Target, an RXLR effector family protein from Phytophthora infestans (possibly a single domain): MLAWESYLSVFNKAHRGKETTLIETLTNQFTTLGTVKLLQEGRKSAPTKKIAEELQLAQFARWYYVGKSEEDLVAMLKLPKHSWREYPNAAVIHAYNKFYNAAE

Starting binder, a nanobody numbered sequentially along its chain: QVQLVETGGGLVQPGGSLKLSCAASGSSIGNFIMGWYRQAPGKQRELVATMNSLGITHSEDSVKGRFTISRDNAKNTVYLQMNSLKPEDTAVYYCNARPPRYRRKSYWGQGTQVTVSS

The two are predicted to dock like this:
């Protein structure tokens, strides 16, 4: 918990104003799924919440740009196709859907 | 409205290559987000690669550097070049077309089997 909080804080200072580059770097280092988990954990902690939310928006923008669908995210999280909405782990999908609707 | 037909699957040795084709009819695919997906036995269908309407490509982590999506708009066809194939790439491969403004609505092909035998 503290180690990843320190990593995000240092990462943010080094890359402020470069969130698109930051999300690409995190994805290369942690994979797409690892980055989703890192950012969800970062949103739970006051010192990292703001940068985690900003990076998550950059991640959503990248997904939208490359064409990821809701179904793609359901599969990535290994959630059931017809009942995924009921799972706590689906919070990132709900957030992406909100982003997607606003981007229309 | 859009019909998609995949071809080019088959049996290959590990380390081999295949090129899949997805021929589209019914509408031009130039404005669609095109995707390749795969489904191994007992698993959910998963994204492999996408191309948006601007030609920007993305490959998933498991195939990055090995698989390349491409498109020929004149032939209304999308391709997947698969290199350095591994047994874990064994799956039915599906082509997908989605209008960009719809986060859920898609057109699917029937699939083509790729088997990588060690």
């Amino acid at each position: 918990m503290l180690a990843w909080e320190s990593y995000l804080s240092v990462f943010n200072k080094a890359h402020r104003g470069k969130e698109t580059t930051l999300i690409e770097t995190l994805t290369n280092q942690f994979t797409t799924l690892g980055t989703v988990k890192l950012l969800q954990e970062g949103r739970k902690s006051a010192p990292t919440k703001k940068i985690a939310e900003e990076l998550q928006l950059a991640q959503f923008a990248r997904w939208y740009y490359v064409g990821k669908s809701e179904e793609d995210l359901v599969a990535m999280l290994k959630l059931p196709k017809h009942s995924w909405r009921e799972y706590p782990n689906a919070a990132v999908i709900h957030a992406y859907n909100k982003f997607y609707n606003a981007a229309e | 409205q859009v019909q998609l037909v995949e071809t080019g699957g088959g049996l290959v040795q590990p380390g081999g290559s295949l090129k899949l084709s997805c021929a589209a009819s019914g509408s031009s695919i130039g404005n669609f987000i095109m995707g390749w997906y795969r489904q191994a036995p007992g698993k959910q269908r998963e994204l492999v690669a996408t191309m948006n309407s601007l030609g920007i490509t993305h490959s998933e982590d498991s195939v990055k550097g090995r698989f390349t999506i491409s498109r020929d708009n004149a032939k209304n066809t999308v391709y997947l070049q698969m290199n350095s194939l591994k047994p874990e790439d064994t799956a039915v491969y599906y082509c997908n077309a989605r209008p960009p403004r719809y986060r859920r609505k898609s057109y699917w092909g029937q699939g083509t089997q790729v088997t990588v035998s060690s």

The site centers on target residues Y64 to S69, where a helix runs into a loop, along with helical D72, N97, Y100 and N101. The binder's CDR2 lies against target Y65 and V66, while CDR1 and CDR3 meet G67, and CDR3 also reaches target Y100. In the framework, Y37 hydrogen-bonds to target D72 and E60 forms a salt bridge with target K68. All structures and effects on binding reported here come from computation, not experiment.

## Mutant 1: Y102N

The predicted outcome of Y102N in CDR3 is a gain of affinity. The tyrosine only grazes target Y100, and the asparagine only grazes target E104. Binder R103 now packs against target Y64, while binder R98 and P100 lose hydrogen bonds to target Y100 and R98 leaves target S69. The benefit may come from the loop resettling, though the contacts do not clearly explain it. Y102N is carried forward.

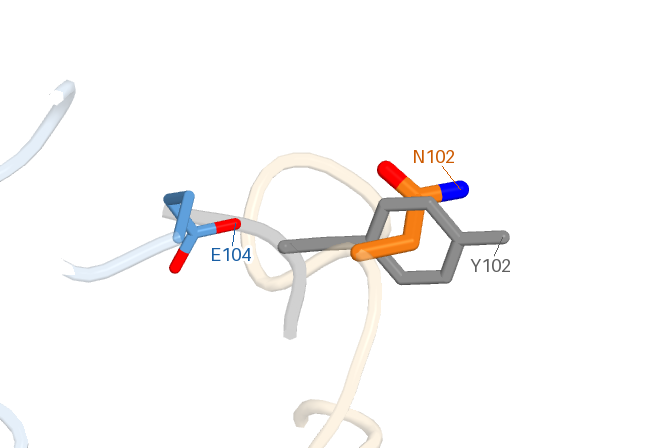
Y102N near target E104, with the old binder laid onto the new pose; close-ups show old side chains in gray, new ones in orange and target residues in blue. In every panel, a dashed line is a polar contact in that particular model; the text counts only contacts that most of the models share.

## Mutant 2: R103L

R103L in CDR3 seems, in the model, to diminish affinity sharply. The arginine hydrogen-bonds to the backbone of target Y64 and packs against target Y64 and Y100. Leucine cannot supply that bond, which may matter in this background, but the mutant has no reliable pose to inspect.

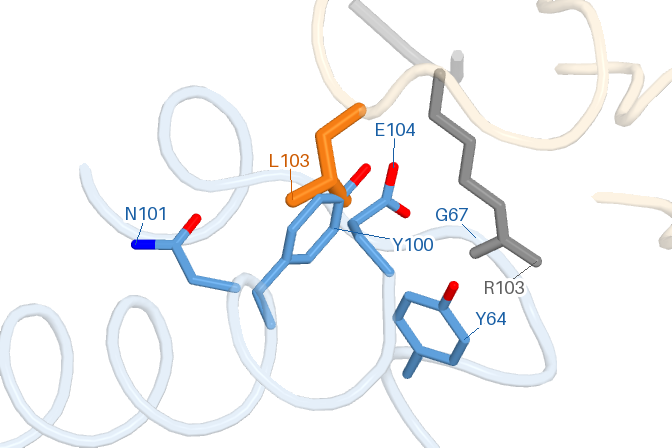
R103L laid onto the earlier pose, with target Y64, G67, Y100, N101 and E104.

## Mutant 3: L54D

Binding is evaluated for L54D in CDR2, which is predicted to help. Leucine makes little contact with target Y65, whereas aspartate hydrogen-bonds to it. A short acceptor plausibly suits the tyrosine's hydroxyl, outweighing the lost packing of binder H58 against target K68. L54D joins Y102N in the best design so far.

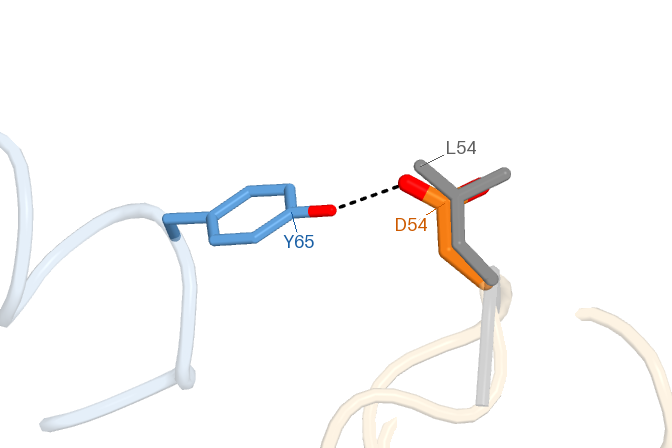
L54D beside target Y65.

## Mutant 4: R103L

The R103L variant, now made with D54 present, shows greatly reduced predicted binding. The arginine again holds target Y64 and Y100, and replacing it again leaves the placement uncertain. The added hydrogen bond in CDR2 is apparently not enough to compensate.

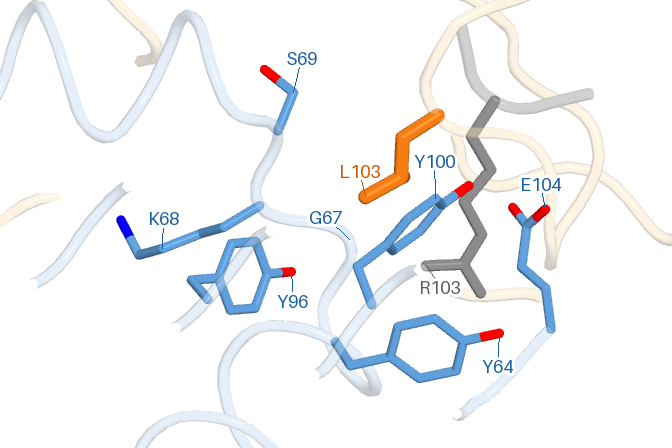
R103L with target Y64, G67, K68, S69, Y96, Y100 and E104.

## Mutant 5: D54W

For D54W, the predicted outcome is a loss of affinity. Tryptophan packs against target Y65 but gives up the aspartate's hydrogen bond. Binder R104 gains contacts with target Y100 and N101, without offsetting the loss. Together with the leucine result, this suggests that position 54 profits more from a polar bond than from bulk.

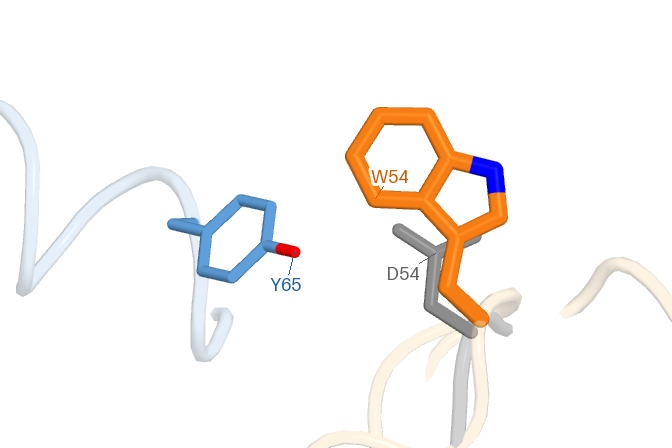
D54W beside target Y65.

## Mutant 6: I33E, D54G, R101Y

Together, I33E, D54G and R101Y seem to diminish modelled affinity severely. No dependable complex emerges. I33E puts a charge where CDR1 packs on target G67, D54G removes the side chain bonded to target Y65, and R101Y replaces a residue that merely brushes target E104. The first two are plausible causes, but their effects cannot be separated.

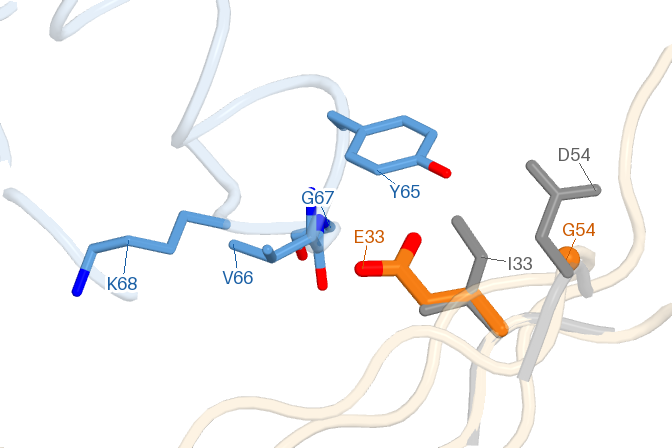
I33E and D54G laid onto the earlier pose, with target Y65, V66, G67 and K68.

## Mutant 7: T50G, I56Y, R103Y

Binding is evaluated for T50G with I56Y and R103Y, a combination predicted to hurt it badly. The model cannot place this mutant with confidence. Binder T50 and R103 had hydrogen-bonded to the backbone of target V66 and Y64, respectively, and I56 had packed on target Y65. Removing a hydroxyl while adding two large rings may disturb the fit along this whole stretch.

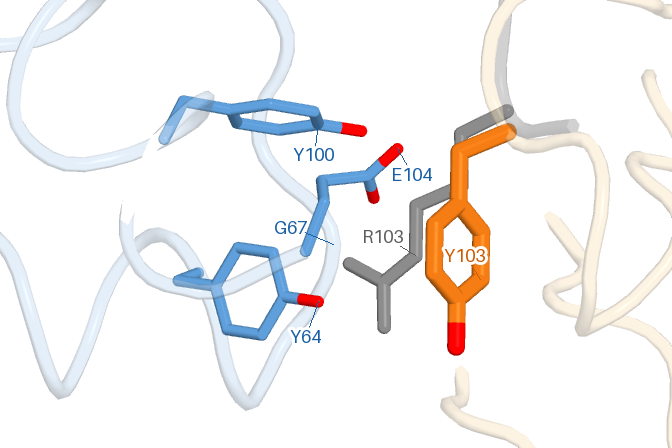
R103Y laid onto the earlier pose, with target Y64, G67, Y100 and E104.

## Mutant 8: N52T

The N52T variant, altered in CDR2, shows essentially unchanged predicted binding. Asparagine hydrogen-bonds to the backbone of target Y65, while threonine packs against that residue instead. Elsewhere, binder Q44 meets target A75, and binder R45 and R98 form salt bridges with target E71 and D72. These gains may balance the missing bond. The best design so far keeps N52.

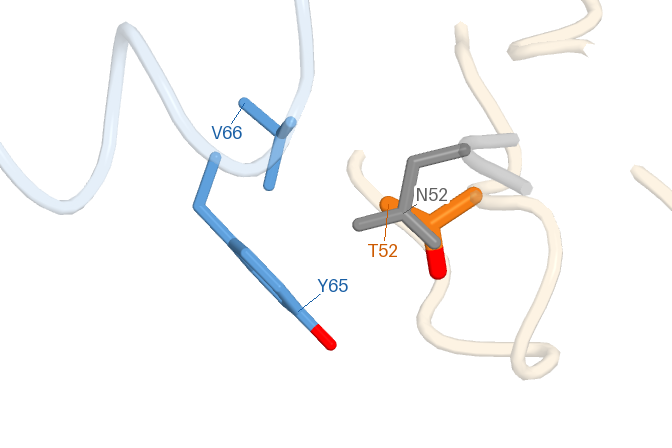
N52T with target Y65 and V66.

## Mutant 9: N52F

The predicted outcome of N52F is a large loss of affinity. The bond to the backbone of target Y65 is no longer possible, and no convincing pose results. Since threonine is tolerated without that bond, the size of the phenyl ring is the likelier problem.

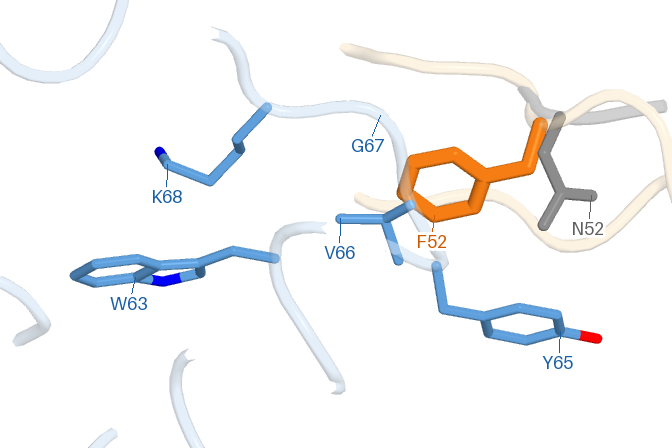
N52F laid onto the earlier pose, with target W63, Y65, V66, G67 and K68.

## Mutant 10: I33V

I33V seems to diminish affinity in the prediction. Isoleucine packs on target G67, but valine, one carbon smaller, only skims target V66 and G67. Glycine has no side chain to meet it halfway, so the binder probably has to supply the reach. A new hydrogen bond from binder R104 to target N101 does not make up the difference.

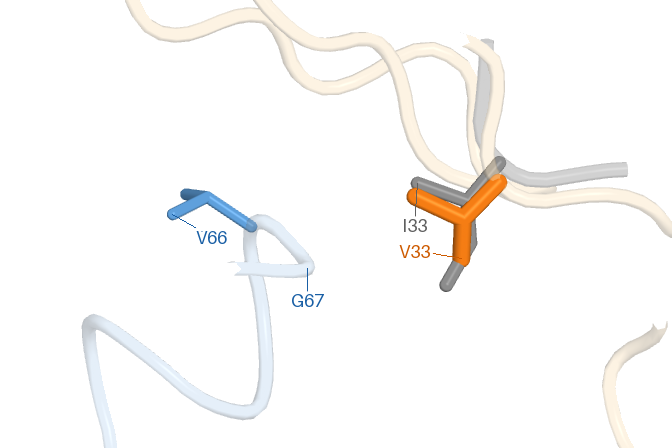
I33V with target V66 and G67.

## Mutant 11: I33Y, N52S, R98K

Binding is evaluated for I33Y, N52S and R98K, which together are predicted to hurt it greatly. The original residues pack on target G67 (I33) and hydrogen-bond to the backbone of target Y65 (N52) and G67 (R98). The mutant lacks a trustworthy pose. A tyrosine might crowd the loop, but no single mutation can be blamed.

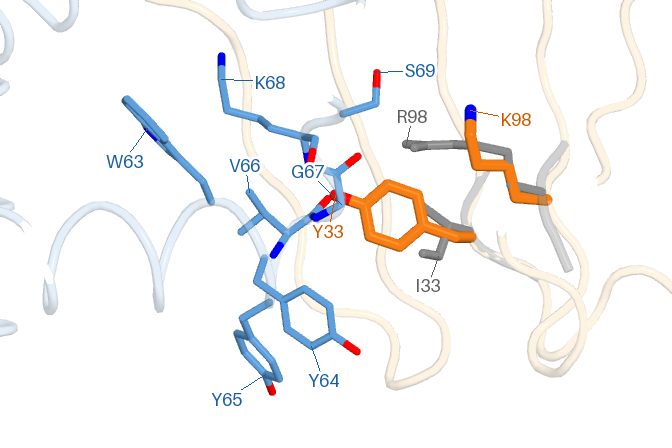
I33Y and R98K laid onto the earlier pose, with target W63, Y64, Y65, V66, G67, K68 and S69.

## Mutant 12: T50I, N52I, R103I

The variant combining T50I, N52I and R103I shows much weaker predicted binding. The replaced side chains hydrogen-bond to the backbone of target V66, Y65 and Y64, respectively, which isoleucine cannot do. Losing all of these at once may explain why the model finds no settled arrangement.

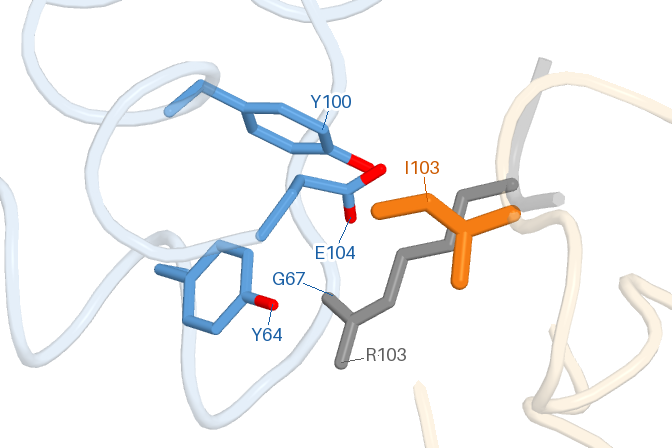
R103I laid onto the earlier pose, with target Y64, G67, Y100 and E104.

## Mutant 13: N52Q

For N52Q, the predicted outcome is a steep loss of affinity. Locally, glutamine looks favorable: it keeps the bond to the backbone of target Y65, adds one to V66 and packs on Y65. Binder Q44 and N102 also gain contacts with target A75 and E104. However, binder I33, L47 and D54 lose their contacts with target G67, D72 and Y65, respectively. The longer side chain probably displaces its neighbors, consistent with limited room at position 52.

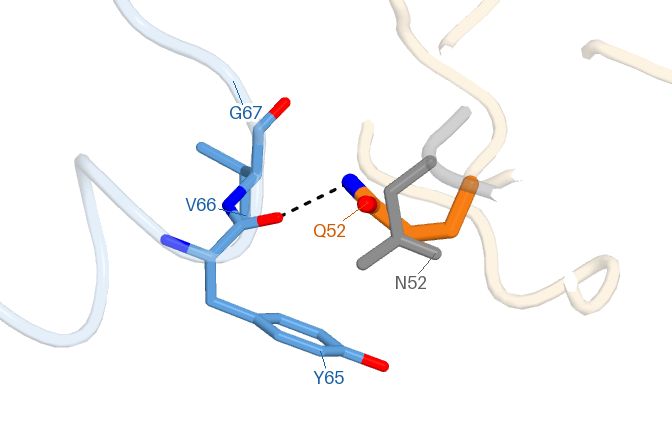
N52Q with target Y65, V66 and G67.

## Mutant 14: D54N, T57G, R98F

In combination, D54N, T57G and R98F seem to diminish computed affinity drastically. The resulting pose is too uncertain to interpret. D54N neutralizes a partner of target Y65, T57G may loosen CDR2 at a residue that scarcely reaches target R62, and R98F replaces a hydrogen-bond donor to the backbone of target G67 with a ring. Their individual costs are unknown.

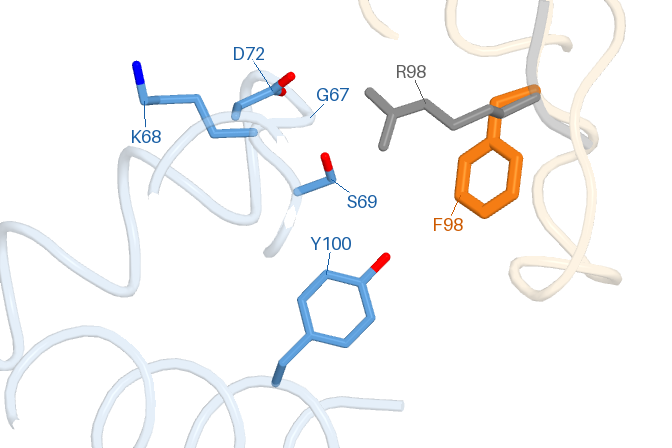
R98F laid onto the earlier pose, with target G67, K68, S69, D72 and Y100.

## Mutant 15: I56V, R98K, R103L

Binding is evaluated for I56V, R98K and R103L, which together are predicted to help. Valine preserves the packing on target Y65, and binder D54 now packs there too. Lysine gives up the arginine's bond to target G67 and only lightly touches G67 and S69. L103 loses the bond to target Y64, but packs against target Y64, G67 and Y100 and hydrogen-bonds to Y100 through its own backbone. Binder R104 gains packing on target Y100 and a hydrogen bond to N101.

R103L alone is strongly unfavorable in the predictions, so its effect depends on its companions. One possibility is that K98, by withdrawing from target G67, leaves room for the leucine, but no mutant tests this pair alone. All three mutations are carried forward.

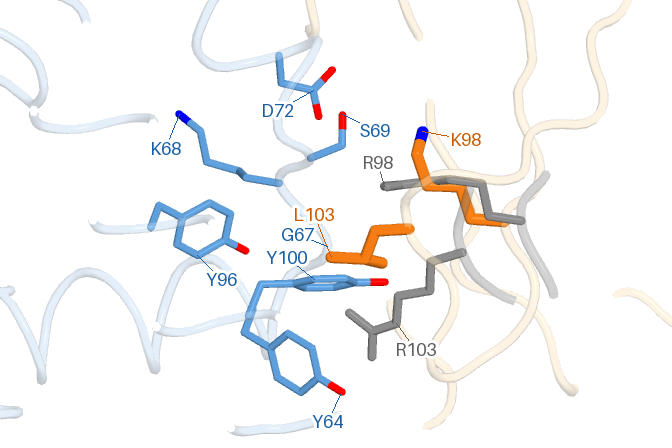
R103L and R98K with target Y64, G67, K68, S69, D72, Y96 and Y100.

## Mutant 16: R104Q

The R104Q variant, altered in CDR3, shows greatly reduced predicted binding. Arginine packs on target Y100 and hydrogen-bonds to target N101. Glutamine instead packs on target S69 and bonds to the backbone of target E70, while binder L47 gains contact with target K68. These substitutes appear insufficient, suggesting that arginine's long, cationic side chain better suits the aromatic ring and neighboring amide.

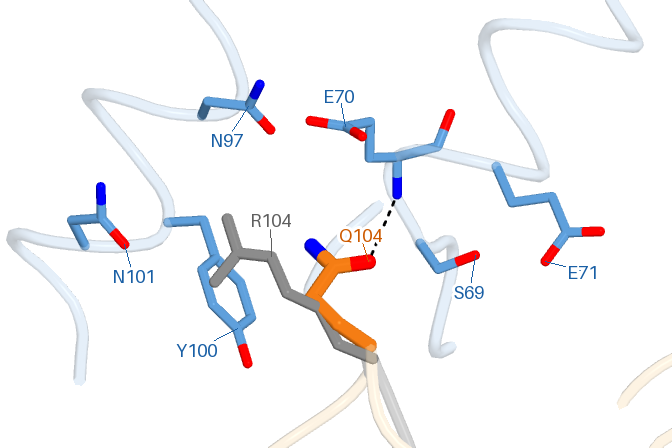
R104Q with target S69, E70, E71, N97, Y100 and N101.

## Final design and target preferences

Mutant 15 is the best design overall, carrying L54D, I56V, R98K, Y102N and R103L: QVQLVETGGGLVQPGGSLKLSCAASGSSIGNFIMGWYRQAPGKQRELVATMNSDGVTHSEDSVKGRFTISRDNAKNTVYLQMNSLKPEDTAVYYCNAKPPRNLRKSYWGQGTQVTVSS

Its interface is modelled with confidence, and its predicted binding is far better than that of the starting design.

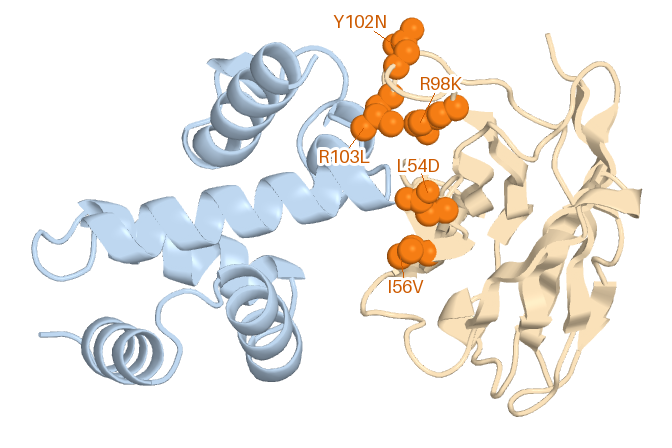
The final complex, with the target in pale blue, the binder in pale orange and side chains that differ from the start as orange spheres.

The predictions favor a close fit along target Y64 to G67. Binder position 33 needs a hydrophobic side chain that reaches G67, with isoleucine preferred to valine. Position 52 suits a compact asparagine or threonine, and position 54 a short hydrogen-bond acceptor for target Y65. T50 bonds to the target backbone and V56 packs on Y65, although neither position is tested alone.

At target Y100 and N101, the predictions favor binder R104, with L103 accompanied by K98 and V56. The unmutated framework adds support: Y37 and L47 meet target D72, E60 pairs with target K68, and Q44, D61 and K64 hydrogen-bond to target L79, T32 and N28, respectively.

The predictions argue against longer or bulkier residues at binder position 52, large hydrophobic ones at 54, glutamine at 104, R103L on its own, and removing several bonds to the target backbone at once.